The target is a NUDIX hydrolase from Bacteroidota.

Target sequence: MPTGTISLKARLILYHRGRILLLKQTKPNGGNYTLVGGTVESREFARQSLVREAYEEAGVRLRERDLELVHVLHKTIGDDHRLVLYFKAYKWGGELQAKETHKFKEVEWFYLDGLPKNLTSTVRHVLQQYRQGNLYSEYLKR

Starting binder: KLTHDEKILELMSLVANNYTREAIDREAARRGLSGDPEKLAAFRREKVREGLRAIEEFMDAHFGQ

Predicted complex (target, then binder):
């Protein structure tokens, strides 16, 4: 059995006019673009968590029925194991805004062929795997 | 009854054993599909759809209560 933590996370691939939504972390939190989402809490289902996180982080309003599971990642960081569920959506509401401003400074749309250089290595890996049509991938983060 | 961590590990195992590209391609080879690019591609898409359905069913059974 793993000696570290085990966690479930949910992340959003939100499409709008051929682009996906990314959040830019503040410098203390890495300074990289990442996907909306986070840890699924023990009293939440994955879609519930993602609906909550999307609003809290980016001002995006989602409905659970509009979220489609498209990729699953087993990520390790040292002894920690994460199962990350990636949901795709095309429908959303609300007003885009980087919220939780100690963590995130920008919300921005990117074409998949024009992803930023400072995208987290995990998200770059997942988007590549997803575009290849893979349901599942593994990623070791040192 | 499974703990939260055990549910996560079991879901990882379900996907890793059955729905990796390697597992899907191994099954395609057993079915004689590996030499036909169109049939292989169609088989891969069907297995991905099947895997997503299995994950959703697992989630409903173990995380939806």
């Amino acid at each position: 059995m793993p000696t570290g933590t085990i966690s479930l996370k949910a992340r959003l691939i939100l499409y709008h006019r051929g682009r996906i939504l990314l959040l830019k972390q503040t410098k203390p939190n890495g300074g990289n673009y990442t996907l909306v989402g986070g840890t699924v809490e023990s009293r939440e289902f994955a879609r519930q968590s993602l609906v909550r996180e999307a609003y809290e982080e980016a001002g995006v309003r989602l409905r659970e029925r509009d979220l489609e599971l498209v990729h699953v990642l087993h990520k390790t960081i040292g002894d920690d194991h994460r199962l990350v569920l990636y949901f795709k959506a095309y429908k959303w509401g609300g007003e885009l805004q980087a919220k939780e401003t100690h963590k995130f400074k920008e919300v921005e749309w990117f074409y998949l062929d024009g992803l930023p250089k400072n995208l987290t290595s995990t998200v770059r890996h997942v988007l590549q795997q997803y575009r290849q049509g893979n349901l599942y991938s593994e990623y070791l983060k040192r | 009854k499974l703990t939260h961590d055990e549910k996560i590990l079991e879901l990882m195992s379900l996907v890793a054993n059955n729905y990796t590209r390697e597992a899907i391609d191994r099954e395609a080879a057993r079915r004689g599909l590996s030499g036909d690019p169109e049939k292989l591609a169609a088989f891969r898409r069907e297995k991905v759809r099947e895997g997503l359905r299995a994950i959703e069913e697992f989630m409903d059974a173990h995380f939806g209560q």

All structures and binding outcomes described here are computed predictions rather than measurements.

The first trial, Glu56→Val in helix 3 of the binder, ranks worse than the starting design. Glu56 forms a salt bridge with the target's Arg47, which valine cannot replace. That is a likely cause, although the variant has no reliably modelled binding position to confirm it. The starting design remains the parent, the best design so far and the one on which the next substitution is made.

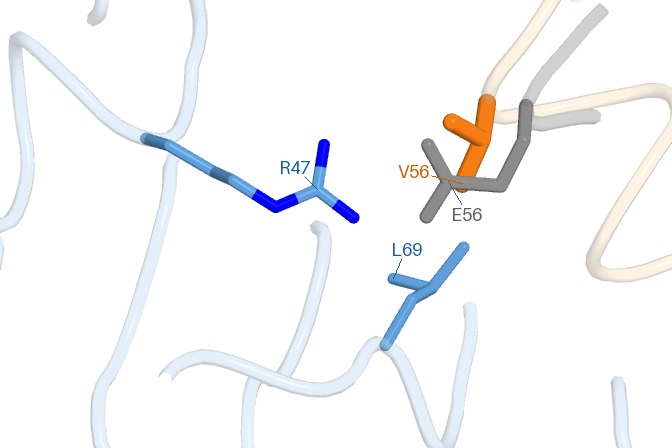
Glu56→Val beside target Arg47 and Leu69, with the old side chain in gray, the new one in orange and target residues in blue. Dashes in these pictures mark polar contacts in a single prediction; the description keeps to bonds found in a majority of the models.

Ala16→Trp, in helix 1, scores about level with the parent and is not kept. Alanine rests against target Tyr136. The indole keeps that contact and reaches target Glu138, while elsewhere binder His4 meets target Ser42. There seems to be room for a large ring, but no predicted benefit from it.

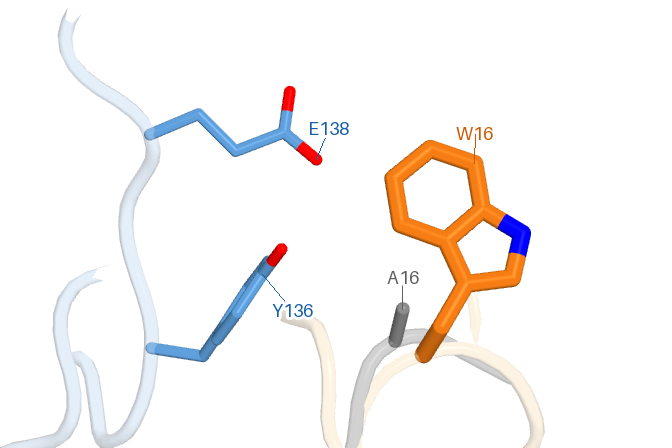
Ala16→Trp with target Tyr136 and Glu138.

Ile55→Tyr, in helix 3, gives a poorer predicted binder. The isoleucine lies against target Leu69 and Leu135, and the tyrosine variant cannot be placed with confidence. A long ring with a polar tip probably fits badly against these aliphatic side chains.

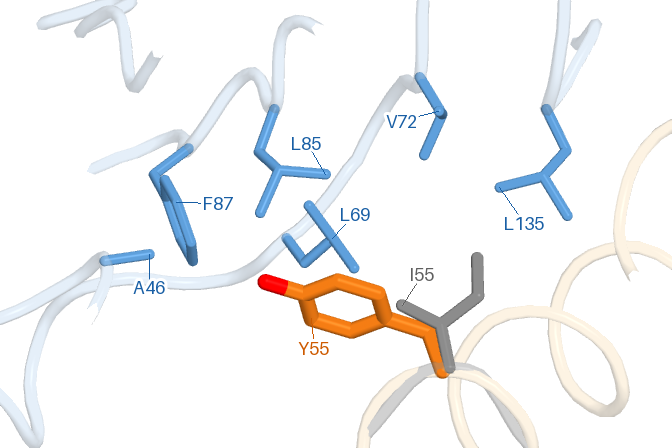
Ile55→Tyr laid onto the parent's pose, with target residues including Leu69, Val72, Leu85 and Leu135.

One turn earlier in that helix, Gly51→Leu is computed to be unfavorable. Glycine only grazes target Leu135, and the leucine variant yields no dependable complex. The helix may pass too close to the target here to accommodate a bulky side chain.

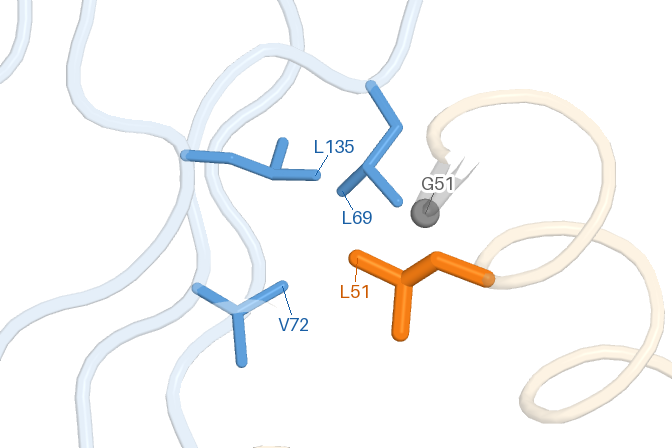
Gly51→Leu near target Leu69, Val72 and Leu135.

Next door, Leu52→Ile ranks far better and becomes the parent. Leucine contacts target Leu69, Val70 and Leu135, whereas isoleucine keeps only the two leucines. Meanwhile binder Arg21, already hydrogen-bonded to target Asn134, now packs against it too. Moving the branch closer to the backbone may let the binder settle more snugly, though these modest changes do not explain so large a gain.

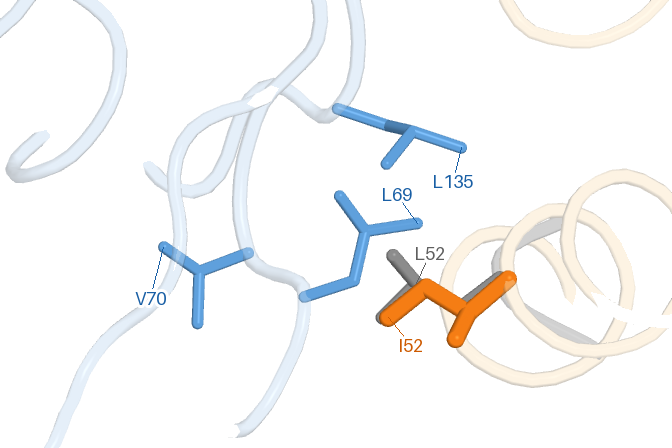
Leu52→Ile with target Leu69, Val70 and Leu135.

Leu9→Phe, in helix 1, ranks about the same as this new parent, so leucine stays. Both side chains touch target Ile6, and the ring extends to target Met1 and Pro2. Those residues sit in a loop at the end of the chain, which may be too mobile to reward extra packing.

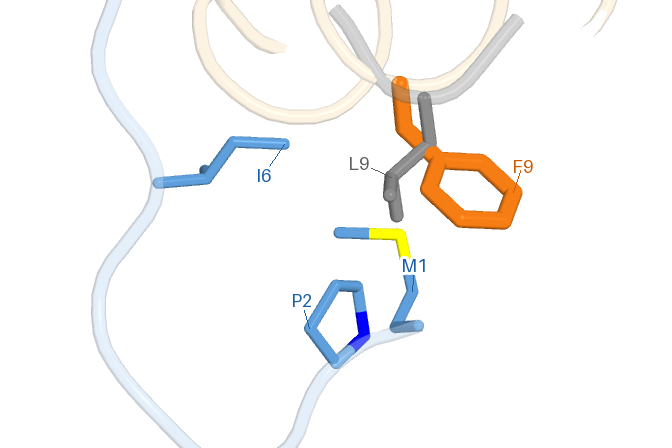
Leu9→Phe with target Met1, Pro2 and Ile6.

Back in helix 3, Ile52→Tyr scores far below the parent. Isoleucine sits against target Leu69 and Leu135, but with tyrosine the binder finds no convincing placement. Given that even leucine and isoleucine differ so much, this site appears sensitive to shape, and a phenol ring is probably too large.

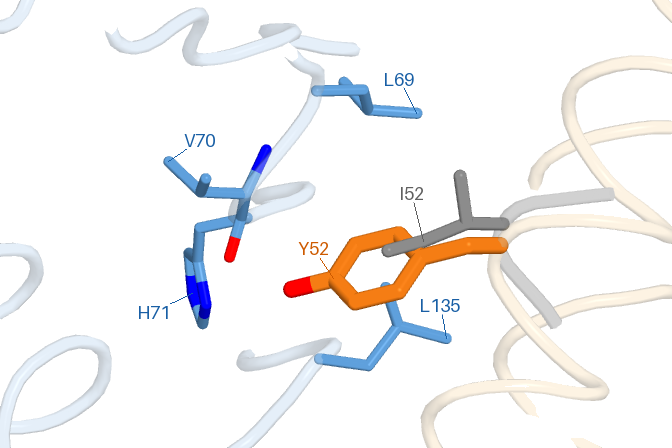
Ile52→Tyr among target Leu69, Val70, His71 and Leu135.

Asp5→Ala, early in helix 1, is computed to be favorable and is carried forward alongside Ile52. The partner is target Ile6 both before and after, so the gain probably comes from chemistry. A methyl group suits a hydrophobic neighbor better than a carboxylate does, and alanine also favors a helical backbone.

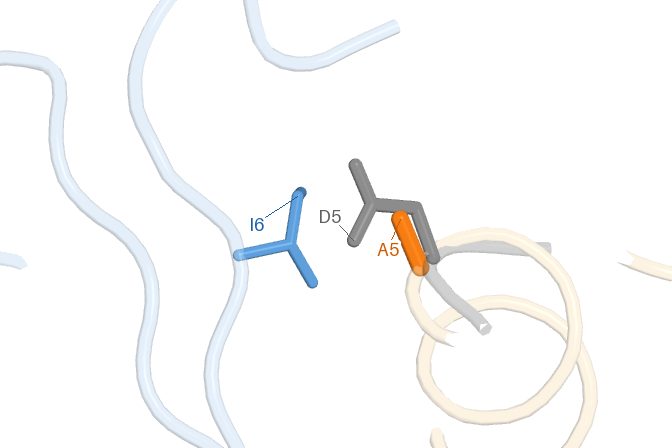
Asp5→Ala beside target Ile6.

Asp36→Ser, in a binder loop, is computed to be about neutral and is not adopted. Neither residue makes a persistent contact with the target, which fits the lack of effect.

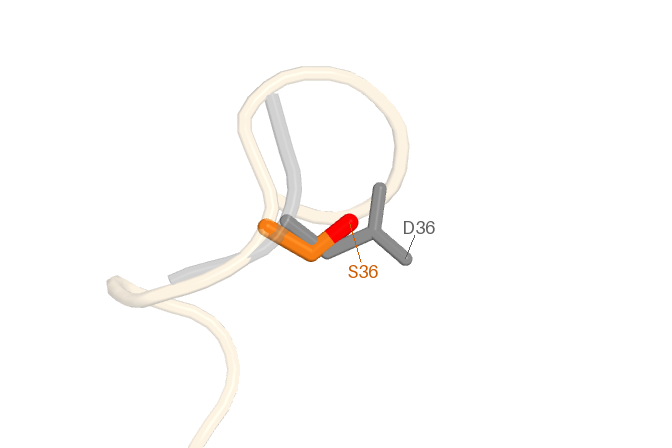
Asp36→Ser, with no target residue near enough to be drawn.

With Met12→Val in helix 1, the design is expected to be a weaker binder. In the parent, methionine spans target His74, His81 and Leu83. Valine loses His81, and binder His4 also comes away from target Ser42. The short, branched side chain seems to lack the reach this surface needs.

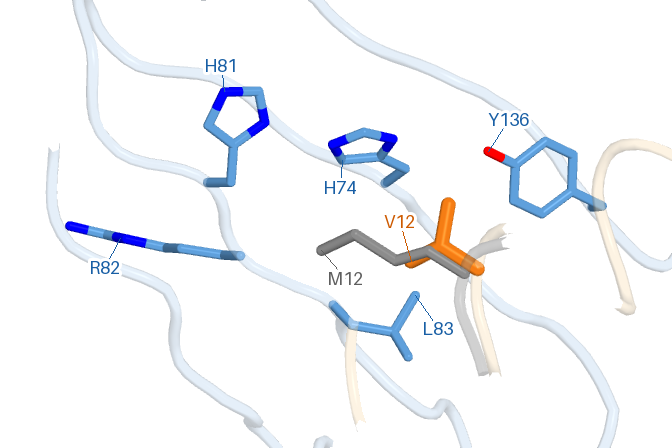
Met12→Val with target residues including His74, His81 and Leu83.

Gly64→Leu, in the binder's C-terminal loop, leaves the ranking essentially unchanged, and glycine stays. Where glycine merely brushes target Glu44 and Phe45, leucine packs against both and against target Arg43. Contact between a binder tail and a largely charged loop may simply be worth little.

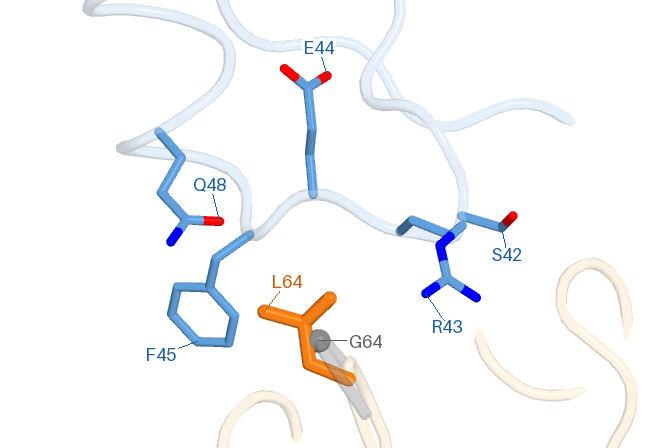
Gly64→Leu with target residues including Arg43, Glu44 and Phe45.

His4→Gln, in helix 1, ranks worse than the parent. Histidine leans on target Ser42, while glutamine finds no lasting partner. Binder Phe63 also loses its contact with target Leu8, which suggests that the imidazole helps seat this end of the binder.

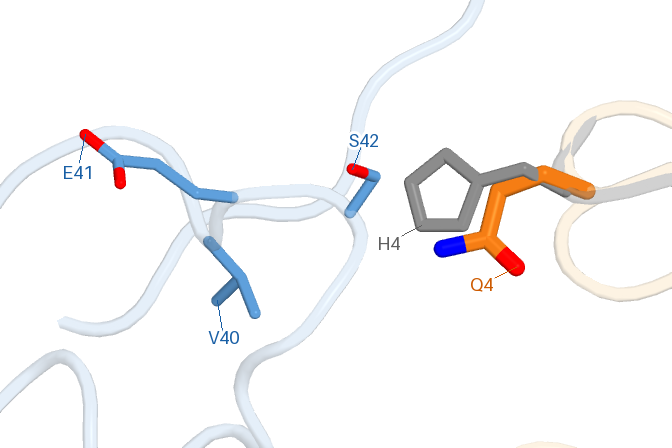
His4→Gln near target Val40, Glu41 and Ser42.

Glu56→Gln, in helix 3, scores below the parent. The salt bridge to target Arg47 gives way to glancing contacts with that arginine and target Leu69. Glutamine has nearly the shape of glutamate, so this trial, together with the valine one, points to the negative charge as the useful feature.

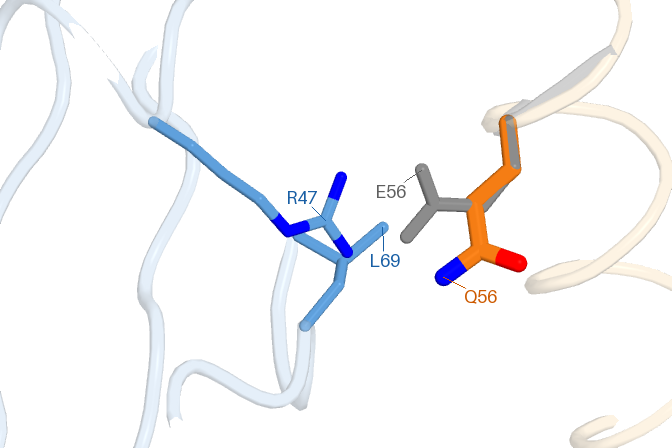
Glu56→Gln with target Arg47 and Leu69.

Phe63→Leu, in the C-terminal loop, scores much like the parent and is not retained. The ring packs against target Leu8, whereas leucine only skims target Leu8, Glu44 and Phe45. Close packing here looks dispensable, so its loss probably does not account for the His4→Gln result.

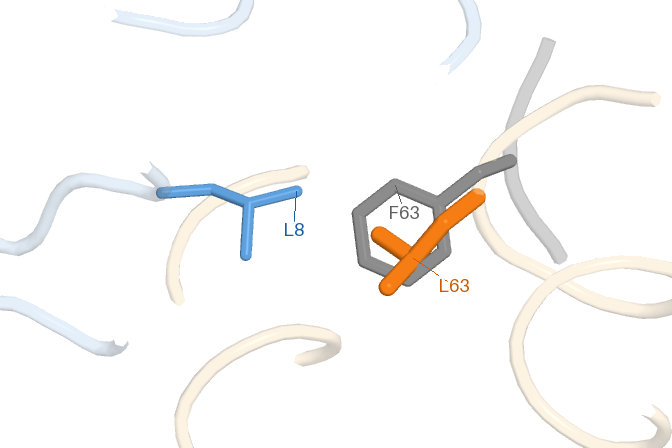
Phe63→Leu beside target Leu8.

Ile8→His, in the binder's helix 1, makes a far poorer predicted binder. Isoleucine nestles against Ile6, Ser7, Leu8 and Leu83 on the target's strands, and the histidine variant has no trustworthy bound model. Placing a polar imidazole on this mostly hydrophobic patch is likely to be costly.

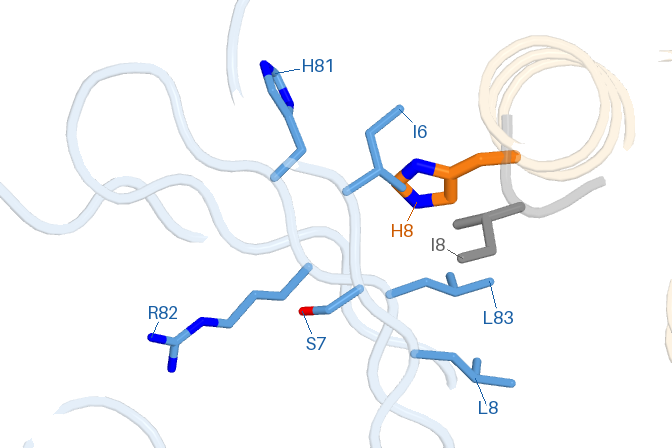
Ile8→His with target residues including Ile6, Ser7, Leu8 and Leu83.

In helix 2, Arg21→Ile is computed to be strongly unfavorable. Arginine hydrogen-bonds to the backbone of target Gln132 and to target Asn134, against which it also packs. Isoleucine retains only a faint touch on Asn134. Its side chain is shorter and has no donors, so the lost hydrogen bonds are the probable cause.

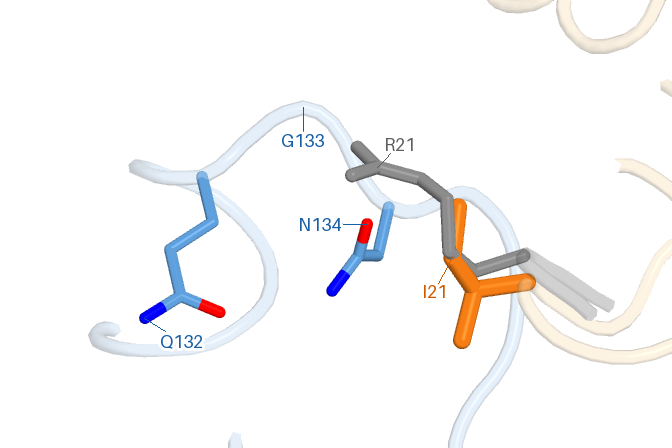
Arg21→Ile with target Gln132, Gly133 and Asn134.

The His4→Asn variant, in helix 1, is expected to bind more weakly than the parent. As with glutamine, the contact with target Ser42 disappears and binder Phe63 leaves target Leu8. Amides of two lengths behave alike, suggesting that the ring offers packing that polarity alone cannot replace.

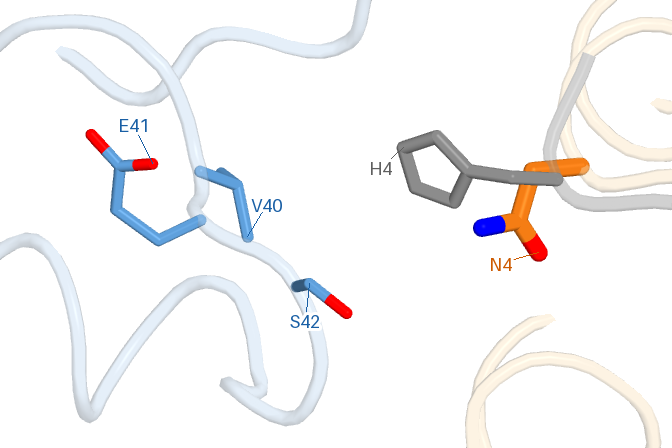
His4→Asn near target Val40, Glu41 and Ser42.

Met59→Glu, in helix 3, gives a better predicted binder and is kept. Methionine contacts target Leu85. Glutamate instead lies against target Phe45 and Ala46 and hydrogen-bonds to the backbone of Ala46. That residue begins a target helix, where free backbone NH groups typically welcome a carboxylate. This plausibly outweighs both the lost methionine packing and the contact that binder Ile55 gives up with target Leu135.

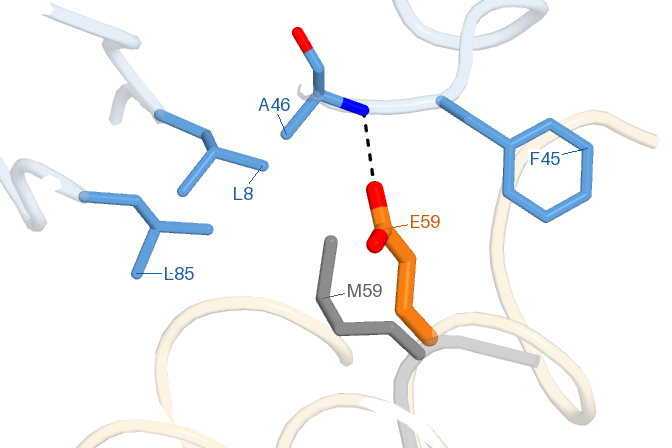
Met59→Glu with target Leu8, Phe45, Ala46 and Leu85.

Ile8→Gly, in the binder's helix 1, ranks far worse than the updated parent. It removes the side chain that covers target Ile6, Ser7, Leu8 and Leu83, and the binder's placement becomes uncertain. Glycine may also loosen the helix, but the histidine result suggests a shared cause in the loss of well-fitted hydrophobic packing.

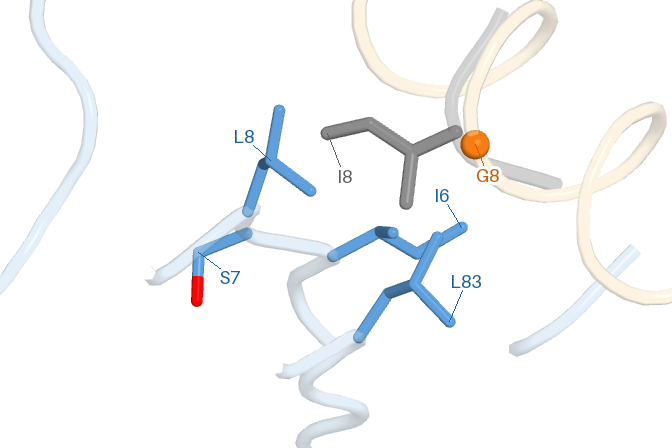
Ile8→Gly with target Ile6, Ser7, Leu8 and Leu83.

The best design of the series carries Asp5→Ala, Leu52→Ile and Met59→Glu. It ranks far better than the start, and its interface is predicted with confidence.

Final binder: KLTHAEKILELMSLVANNYTREAIDREAARRGLSGDPEKLAAFRREKVREGIRAIEEFEDAHFGQ

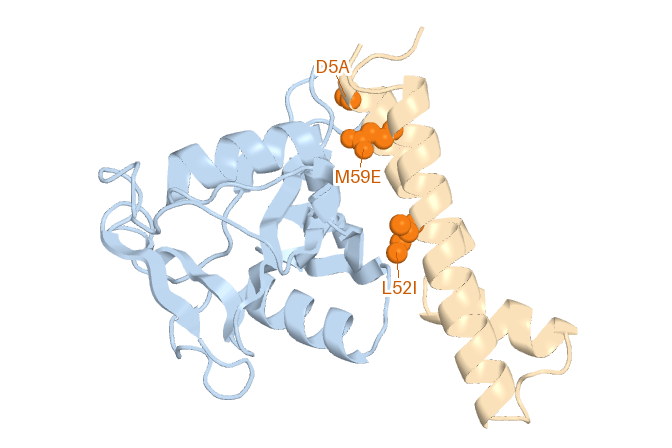
The final complex, with the target in pale blue, the binder in pale orange and the side chains that differ from the start as orange spheres.

Against this target, the predictions favor a closely fitted hydrophobic face. On binder helix 1, that means isoleucine at position 8 for the patch around target Ile6, Leu8 and Leu83, a long side chain such as methionine at 12, and alanine over aspartate at 5. On helix 3 it means isoleucine at 52 and 55, against target Leu69, with glycine preferred to leucine at 51.

Around that face they favor specific polar residues on the binder: histidine at 4 against target Ser42, arginine at 21 to hydrogen-bond with target Gln132 and Asn134, glutamate at 56 to pair with target Arg47, and glutamate at 59 for the backbone of target Ala46. Extra bulk at binder positions 9, 16 and 64 adds contact without predicted gain, and the substitutions tried at 36 and 63 matter little. The predictions argue against tyrosine at 55, valine at 12, an amide at 4 or an uncharged residue at 56, and most strongly against tyrosine at 52, a polar or absent side chain at 8, and loss of the hydrogen bonds at 21.